# Minibinder designs against a YbaK domain protein

The target was the YbaK/aminoacyl-tRNA synthetase-associated domain-containing protein from Actinomycetes.

Target sequence: MAVPDVVKTIVVRVGDGDYRFVLVPGDRVISWPKLRGLLGVNRLSMPDAATARDATGYERGTITPFGSTTAWPVIADERILGREITLGGGRHGVALAVDAAAAVGVLRATVADVSDAELPVSG

Starting binder sequence: NSEEELEEKEDKEFVKTIKRIEQQLEDSGNKVNMKIILRNDYIIVEFYLENPKFTLKVKSSDFLKKLLKENFGEEVEEIED

Here is the predicted structure of the unmutated complex.
Amino acid sequence: MAVPDVVKTIVVRVGDGDYRFVLVPGDRVISWPKLRGLLGVNRLSMPDAATARDATGYERGTITPFGSTTAWPVIADERILGREITLGGGRHGVALAVDAAAAVGVLRATVADVSDAELPVSG
Amino acid sequence: NSEEELEEKEDKEFVKTIKRIEQQLEDSGNKVNMKIILRNDYIIVEFYLENPKFTLKVKSSDFLKKLLKENFGEEVEEIED
Repeated sequence: MAVPDVVKTIVVRVGDGDYRFVLVPGDRVISWPKLRGLLGVNRLSMPDAATARDATGYERGTITPFGSTTAWPVIADERILGREITLGGGRHGVALAVDAAAAVGVLRATVADVSDAELPVSG
Repeated sequence: NSEEELEEKEDKEFVKTIKRIEQQLEDSGNKVNMKIILRNDYIIVEFYLENPKFTLKVKSSDFLKKLLKENFGEEVEEIED
């Protein structure tokens, strides 16, 4: 059985008390310039674990847009589509498997190009 | 002991998470059917929609099995391995 592609859920602060979930393939990283451009903002940051937990109800490493205590807007990198994906499941050792298009539909996610390939380690 | 108490607290929170996921799926306009499969080593929670299902897989514990039976009784199926 093929292992579903892993998709990271990253919490991004766009303002005081204002967050987004960003979904990117596990082998890629957020492109901060592309994400700033999409959102029309000059600055973005990542909250610390305590702030992310307060915003979502989830500990770092378990975060998912599904079942979050607040339904923050979701931005999904376009490269997650066309396959079954695995997301965090809200608890260590738990994963949520779902078709990417179904997930985007339920979440009403904005789909865009918001990732870069991970840079080589030797750099 | 305090490790068991923390695990039980995490299990209770996970039951709430399952309820929030179910509600979120229903709020998106889907008719949701849920099936919970209890096995010795792991538990599977399946949410069936008109579209593809959503699946959670979690490490089994006797306490979590008890909570799931209490909260979702009719949707729970226990399988002896």

All structures and binding outcomes described here were computed predictions, and none was measured.

## 1. E7->W, Q24->G and T55->I

The first design made three mutations in the starting binder. On helix 1, E7 had grazed target R91, while Q24 had rested on target F66 and hydrogen-bonded to the backbone of P65 and G67. On strand 3, T55 had shared a backbone hydrogen bond with target A97.

The design underperformed the starting binder in silico and was dropped. Neither W7 nor G24 held a steady contact, whereas I55 kept the backbone bond. Glycine was a plausible cause, since it removed the glutamine's hydrogen bonds and tends to destabilize helices, but it was not tested alone.

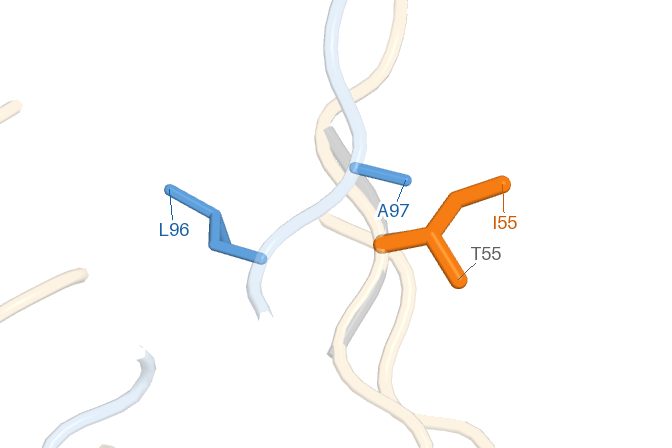
T55->I is shown beside target L96 and A97, with the old side chain in gray, the new one in orange and target residues in blue. Only one of the repeated predictions is pictured each time, with dashes for its possible hydrogen bonds; the discussion ignores those that don't recur across predictions.

## 2. L25->I

Binder L25, on helix 1, had leaned against target V106. With isoleucine there, the design ran level with the current lead and was not kept. I25 only brushed V106, suggesting that a snug fit here mattered little.

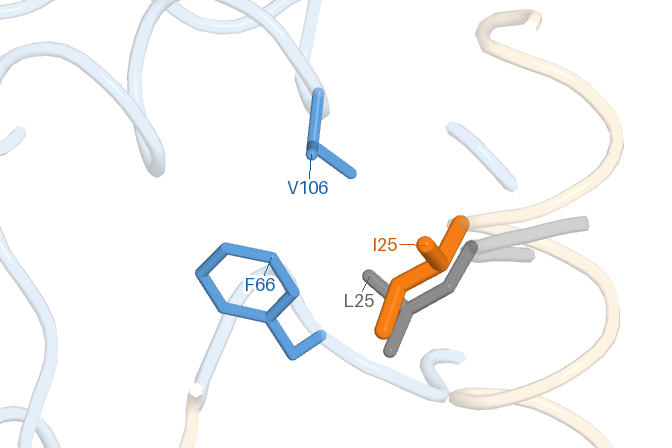
L25->I is shown with target F66 and V106.

## 3. K53->Y

On binder strand 3, K53 had made glancing contact with target A97 and V98. The tyrosine design underperformed in silico and was discarded. Y53 merely skimmed those residues and target D99, and binder F54 lost its contact with target A102. The ring may have disturbed its neighbor without finding a site of its own.

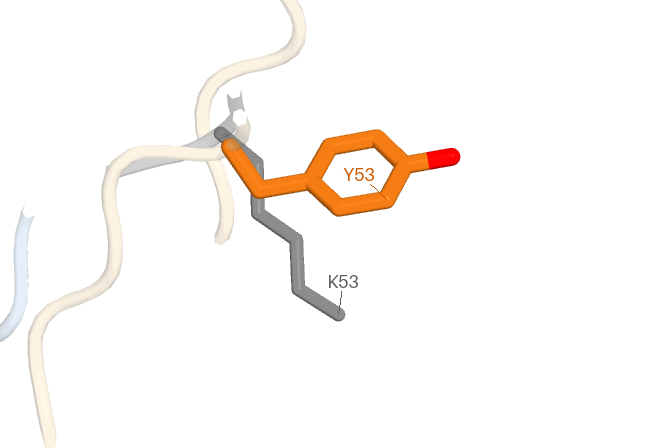
K53->Y is shown with no target residue close enough to draw.

## 4. R39->G

R39 sat in a binder loop with no steady target contact. Glycine made no appreciable difference in silico, so the current lead stayed. G39 made no lasting contact either, as expected for a position outside the interface.

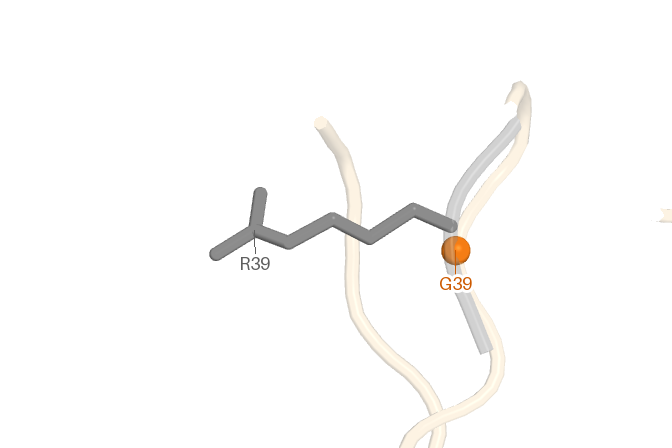
R39->G appears alone, with no target residue in drawing range.

## 5. F54->E, L56->I and K57->M

All three mutations fell on binder strand 3. F54 had nestled among target F66, L96, V98, A102 and V106. Binder L56 had touched target L96, and binder K57 had skirted target G93, V94 and A95.

This design underperformed the current lead by a wide margin and was dropped. The binder could not be placed reliably on the target, so its new contacts were unknown. Putting a charged glutamate into a hydrophobic patch was the likeliest problem, although the other mutations may have contributed.

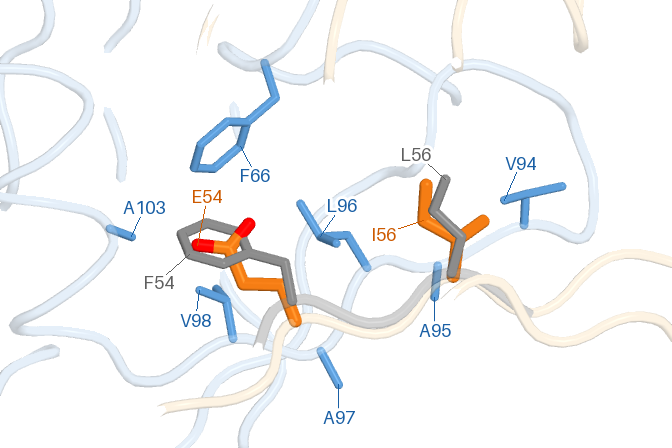
F54->E and L56->I are shown among target residues including F66, V94, L96 and V98.

## 6. T55->I

Binder T55, whose backbone had paired with target A97, was now mutated alone. Predicted performance was essentially unchanged, and the mutation was not retained. I55 preserved the hydrogen bond, which did not involve the side chain. This pointed to E7->W, Q24->G or both as the source of the setback in design 1.

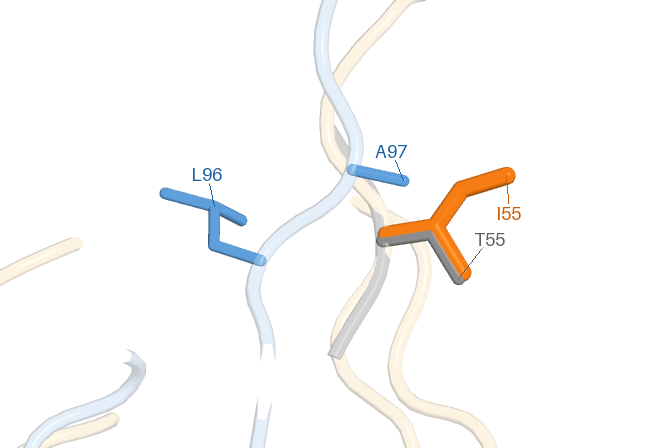
T55->I is shown next to target L96 and A97.

## 7. P52->W

P52, on binder strand 3, had lain against target D99. The tryptophan design outperformed the starting binder in silico and became the current lead. W52 kept that contact and also reached target A102, although binder F54 lost touch with target L96. The large ring probably helped by covering nonpolar surface that proline could not reach.

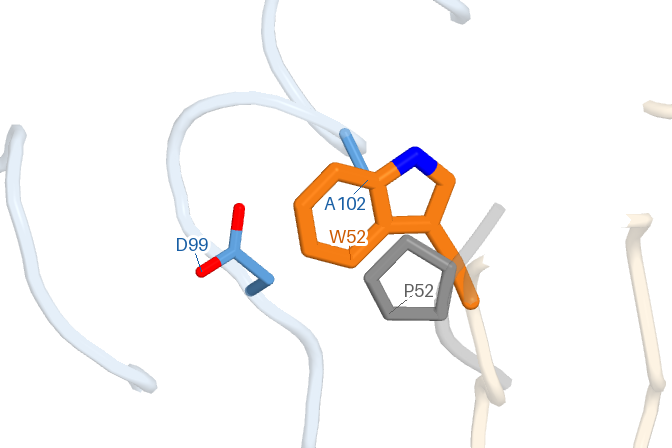
P52->W is shown with target D99 and A102.

## 8. R20->L

From helix 1, binder R20 had hydrogen-bonded to the backbone of target G67 and rested along G67 and T69. With leucine, the design underperformed severely in silico and was set aside.

L20 still touched G67 but lost the hydrogen bond and the T69 contact, while binder F54 regained target L96. This target loop seemed to need a long side chain able to donate a hydrogen bond, which leucine cannot do.

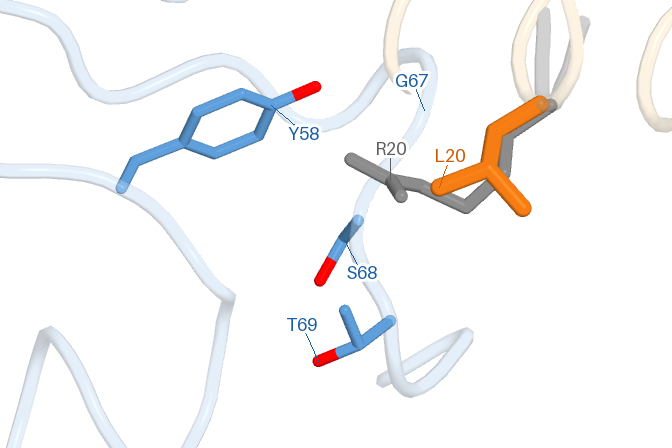
R20->L is shown near target Y58, G67, S68 and T69.

## 9. E7->D, R20->E and N30->R

On binder helix 1, E7 had grazed target R91 and R20 had held the target loop at G67 and T69. N30, in a binder loop, had lightly touched target V106. The combination heavily underperformed the current lead and was not carried forward.

Each new residue made only faint contact: D7 with target R91, E20 with target G67, and R30 with target G105 and V106. Binder Q24 lost its hydrogen bond to target P65 and binder S28 left target V106, though binder F54 gained target L96 and A103. Glutamate's inability to donate a hydrogen bond to G67 fitted the lesson of design 8, but the three effects could not be separated.

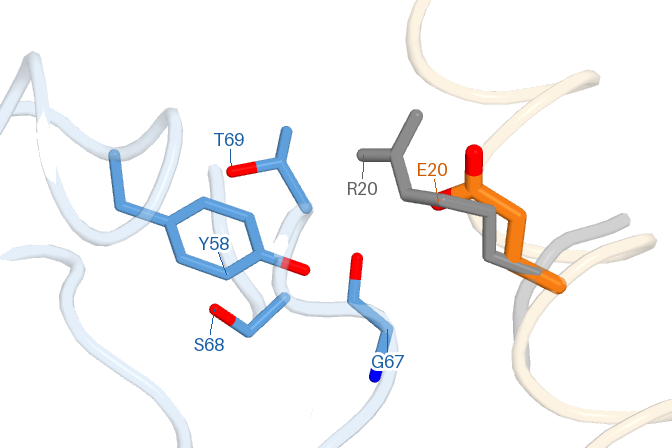
R20->E is shown with target Y58, G67, S68 and T69.

## 10. F14->W

Binder F14, on helix 1, had sat against target R91 and V94. Tryptophan outperformed it in silico, and W14 joined W52 in the current lead.

W14 kept both contacts, added target G90 and hydrogen-bonded to the backbone of target G89. Glycine-rich loops leave their backbone accessible, which probably suited a broad ring carrying an NH donor. The gain came despite the loss of a salt bridge from binder E10 to target R91 and of the bond from binder Q24 to target P65.

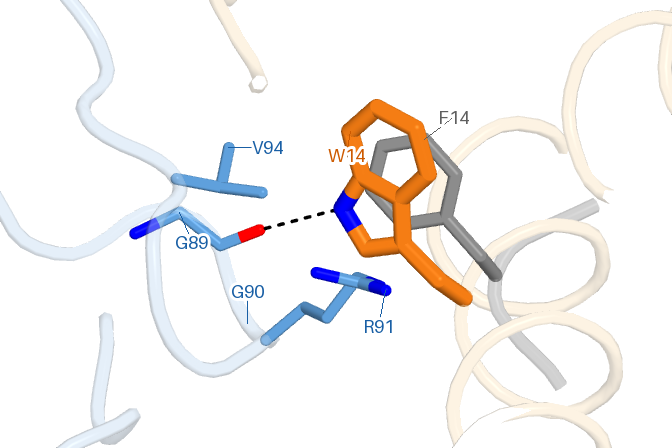
F14->W is shown beside target G89, G90, R91 and V94.

## 11. L6->I

L6, early in binder helix 1, had made no lasting contact with the target. The isoleucine design roughly matched the current lead and was not adopted. I6 also stayed clear of the interface, which likely explained the neutral result.

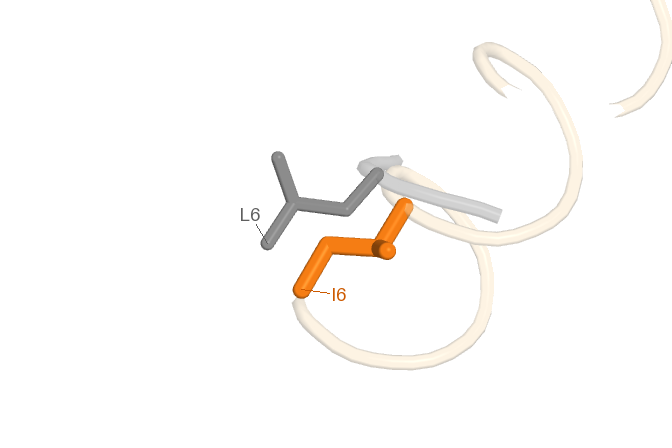
L6->I is shown without target residues, none being near enough to draw.

## 12. T55->V

Valine replaced binder T55, the backbone partner of target A97. The design neither outperformed nor underperformed in silico, and threonine stayed.

V55 kept the backbone bond. Binder Q24 and F54 recovered their contacts with target P65 and L96, respectively, while binder K57 lost a backbone bond to target A95. The threonine hydroxyl appeared dispensable.

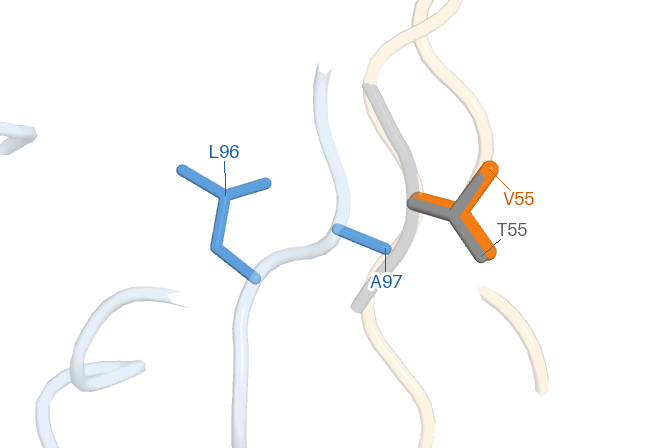
T55->V is shown alongside target L96 and A97.

## 13. T17->S, E22->L and F54->I

On binder helix 1, T17 had touched target Y58, and E22 had no steady partner. On strand 3, binder F54 had contacted target F66, V98, A102 and V106. Together the mutations outperformed the current lead in silico, and all three were carried forward.

S17 stayed against target Y58, L22 remained off the interface, and I54 met target F66, L96 and V98. Binder W52 traded target D99 for V98 and V106, and binder L56 reached target G89. Binder S28 lost target V106, and the backbone bond between binder K57 and target A95 disappeared. The smaller isoleucine may have let W52 settle into the hydrophobic patch, but no single mutation could be credited.

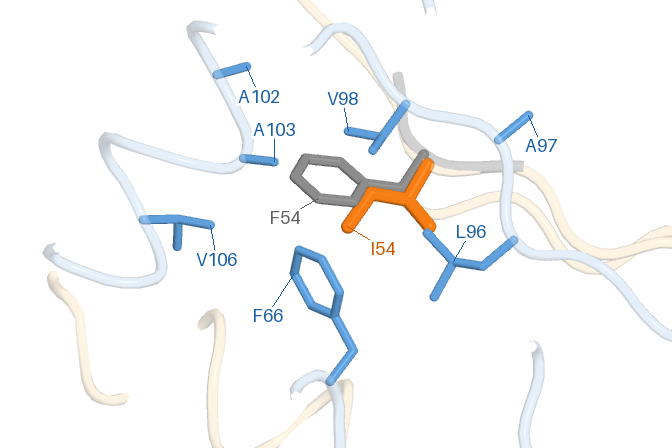
F54->I is shown among target residues including F66, L96, V98, A102 and V106.

## 14. T55->V

In the updated lead, binder T55 had still paired with the backbone of target A97. Valine again left predicted performance about the same and was not kept.

The backbone bond persisted. Binder E10 gained contact with target R91 and a hydrogen bond to the backbone of target H92. Binder V58 also reached R91, while binder L25 lost target V106. As before, the backbone at position 55 seemed to matter more than the side chain.

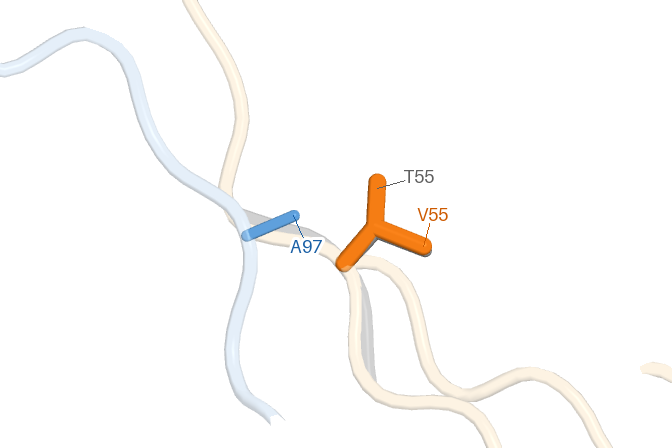
T55->V is shown with target A97.

## 15. R20->I

Binder R20 had retained its hydrogen bond to target G67 and its contacts with G67 and T69. Substituting isoleucine gave a design that underperformed in silico, so arginine remained.

I20 touched only G67, without the hydrogen bond. Binder L56 lost target G89, although binder Q24 regained its bond to target P65. Like leucine, isoleucine was probably too short and too nonpolar for this loop.

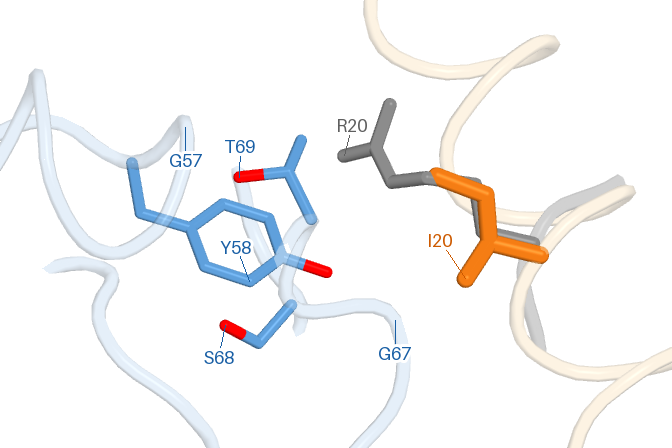
R20->I is shown near target G57, Y58, G67, S68 and T69.

## 16. W52->M

On strand 3, binder W52 had covered target V98, A102 and V106. Methionine performed on a par with it in silico, leaving the current lead in place. M52 held A102 and V106 but not V98, and binder L25 lost target V106. A flexible hydrophobic chain apparently covered enough of the patch to stand in for the ring.

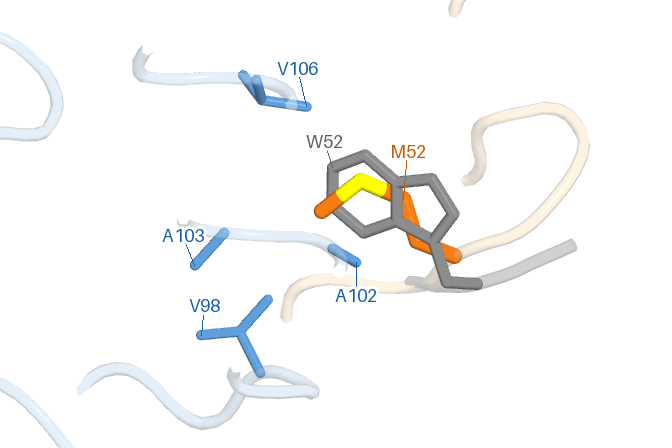
W52->M is shown with target V98, A102, A103 and V106.

## The final design

Design 13 was the best overall and far outperformed the starting binder in silico, with a confidently predicted interface. It carried F14->W, T17->S, E22->L, P52->W and F54->I.

Final binder sequence: NSEEELEEKEDKEWVKSIKRILQQLEDSGNKVNMKIILRNDYIIVEFYLENWKITLKVKSSDFLKKLLKENFGEEVEEIED

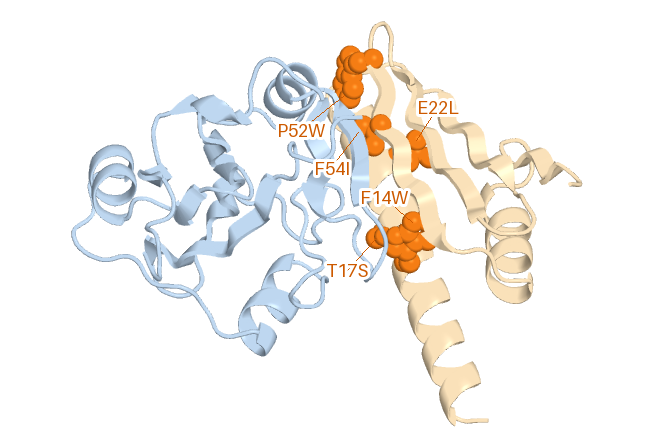
The whole final complex is shown with the target in pale blue, the binder in pale orange and the side chains that differ from the start as orange spheres.

## What the predictions favored

Along binder helix 1, the predictions favored side chains that hydrogen-bonded to the backbone of target loops: tryptophan at 14 for G89, arginine at 20 for G67 and, less certainly, glutamine at 24 for G67. In the final model, binder E10 and D11 also formed salt bridges with target R91, while binder S17, I21 and L25 met target Y58, F66 and V106, respectively.

Along strand 3, they favored hydrophobic side chains around a backbone pairing. Binder position 52 suited tryptophan or methionine against target A102 and V106, and position 54 suited a nonpolar residue such as isoleucine against target F66, L96 and V98. Binder L56 and V58 covered target V94. Position 55 paired with target A97 whether it held threonine, valine or isoleucine.

The predictions argued against replacing binder R20 with an aliphatic residue or K53 with tyrosine. Glutamate at 20 or 54 and glycine at 24 also looked worth avoiding, though each was tried only alongside other mutations.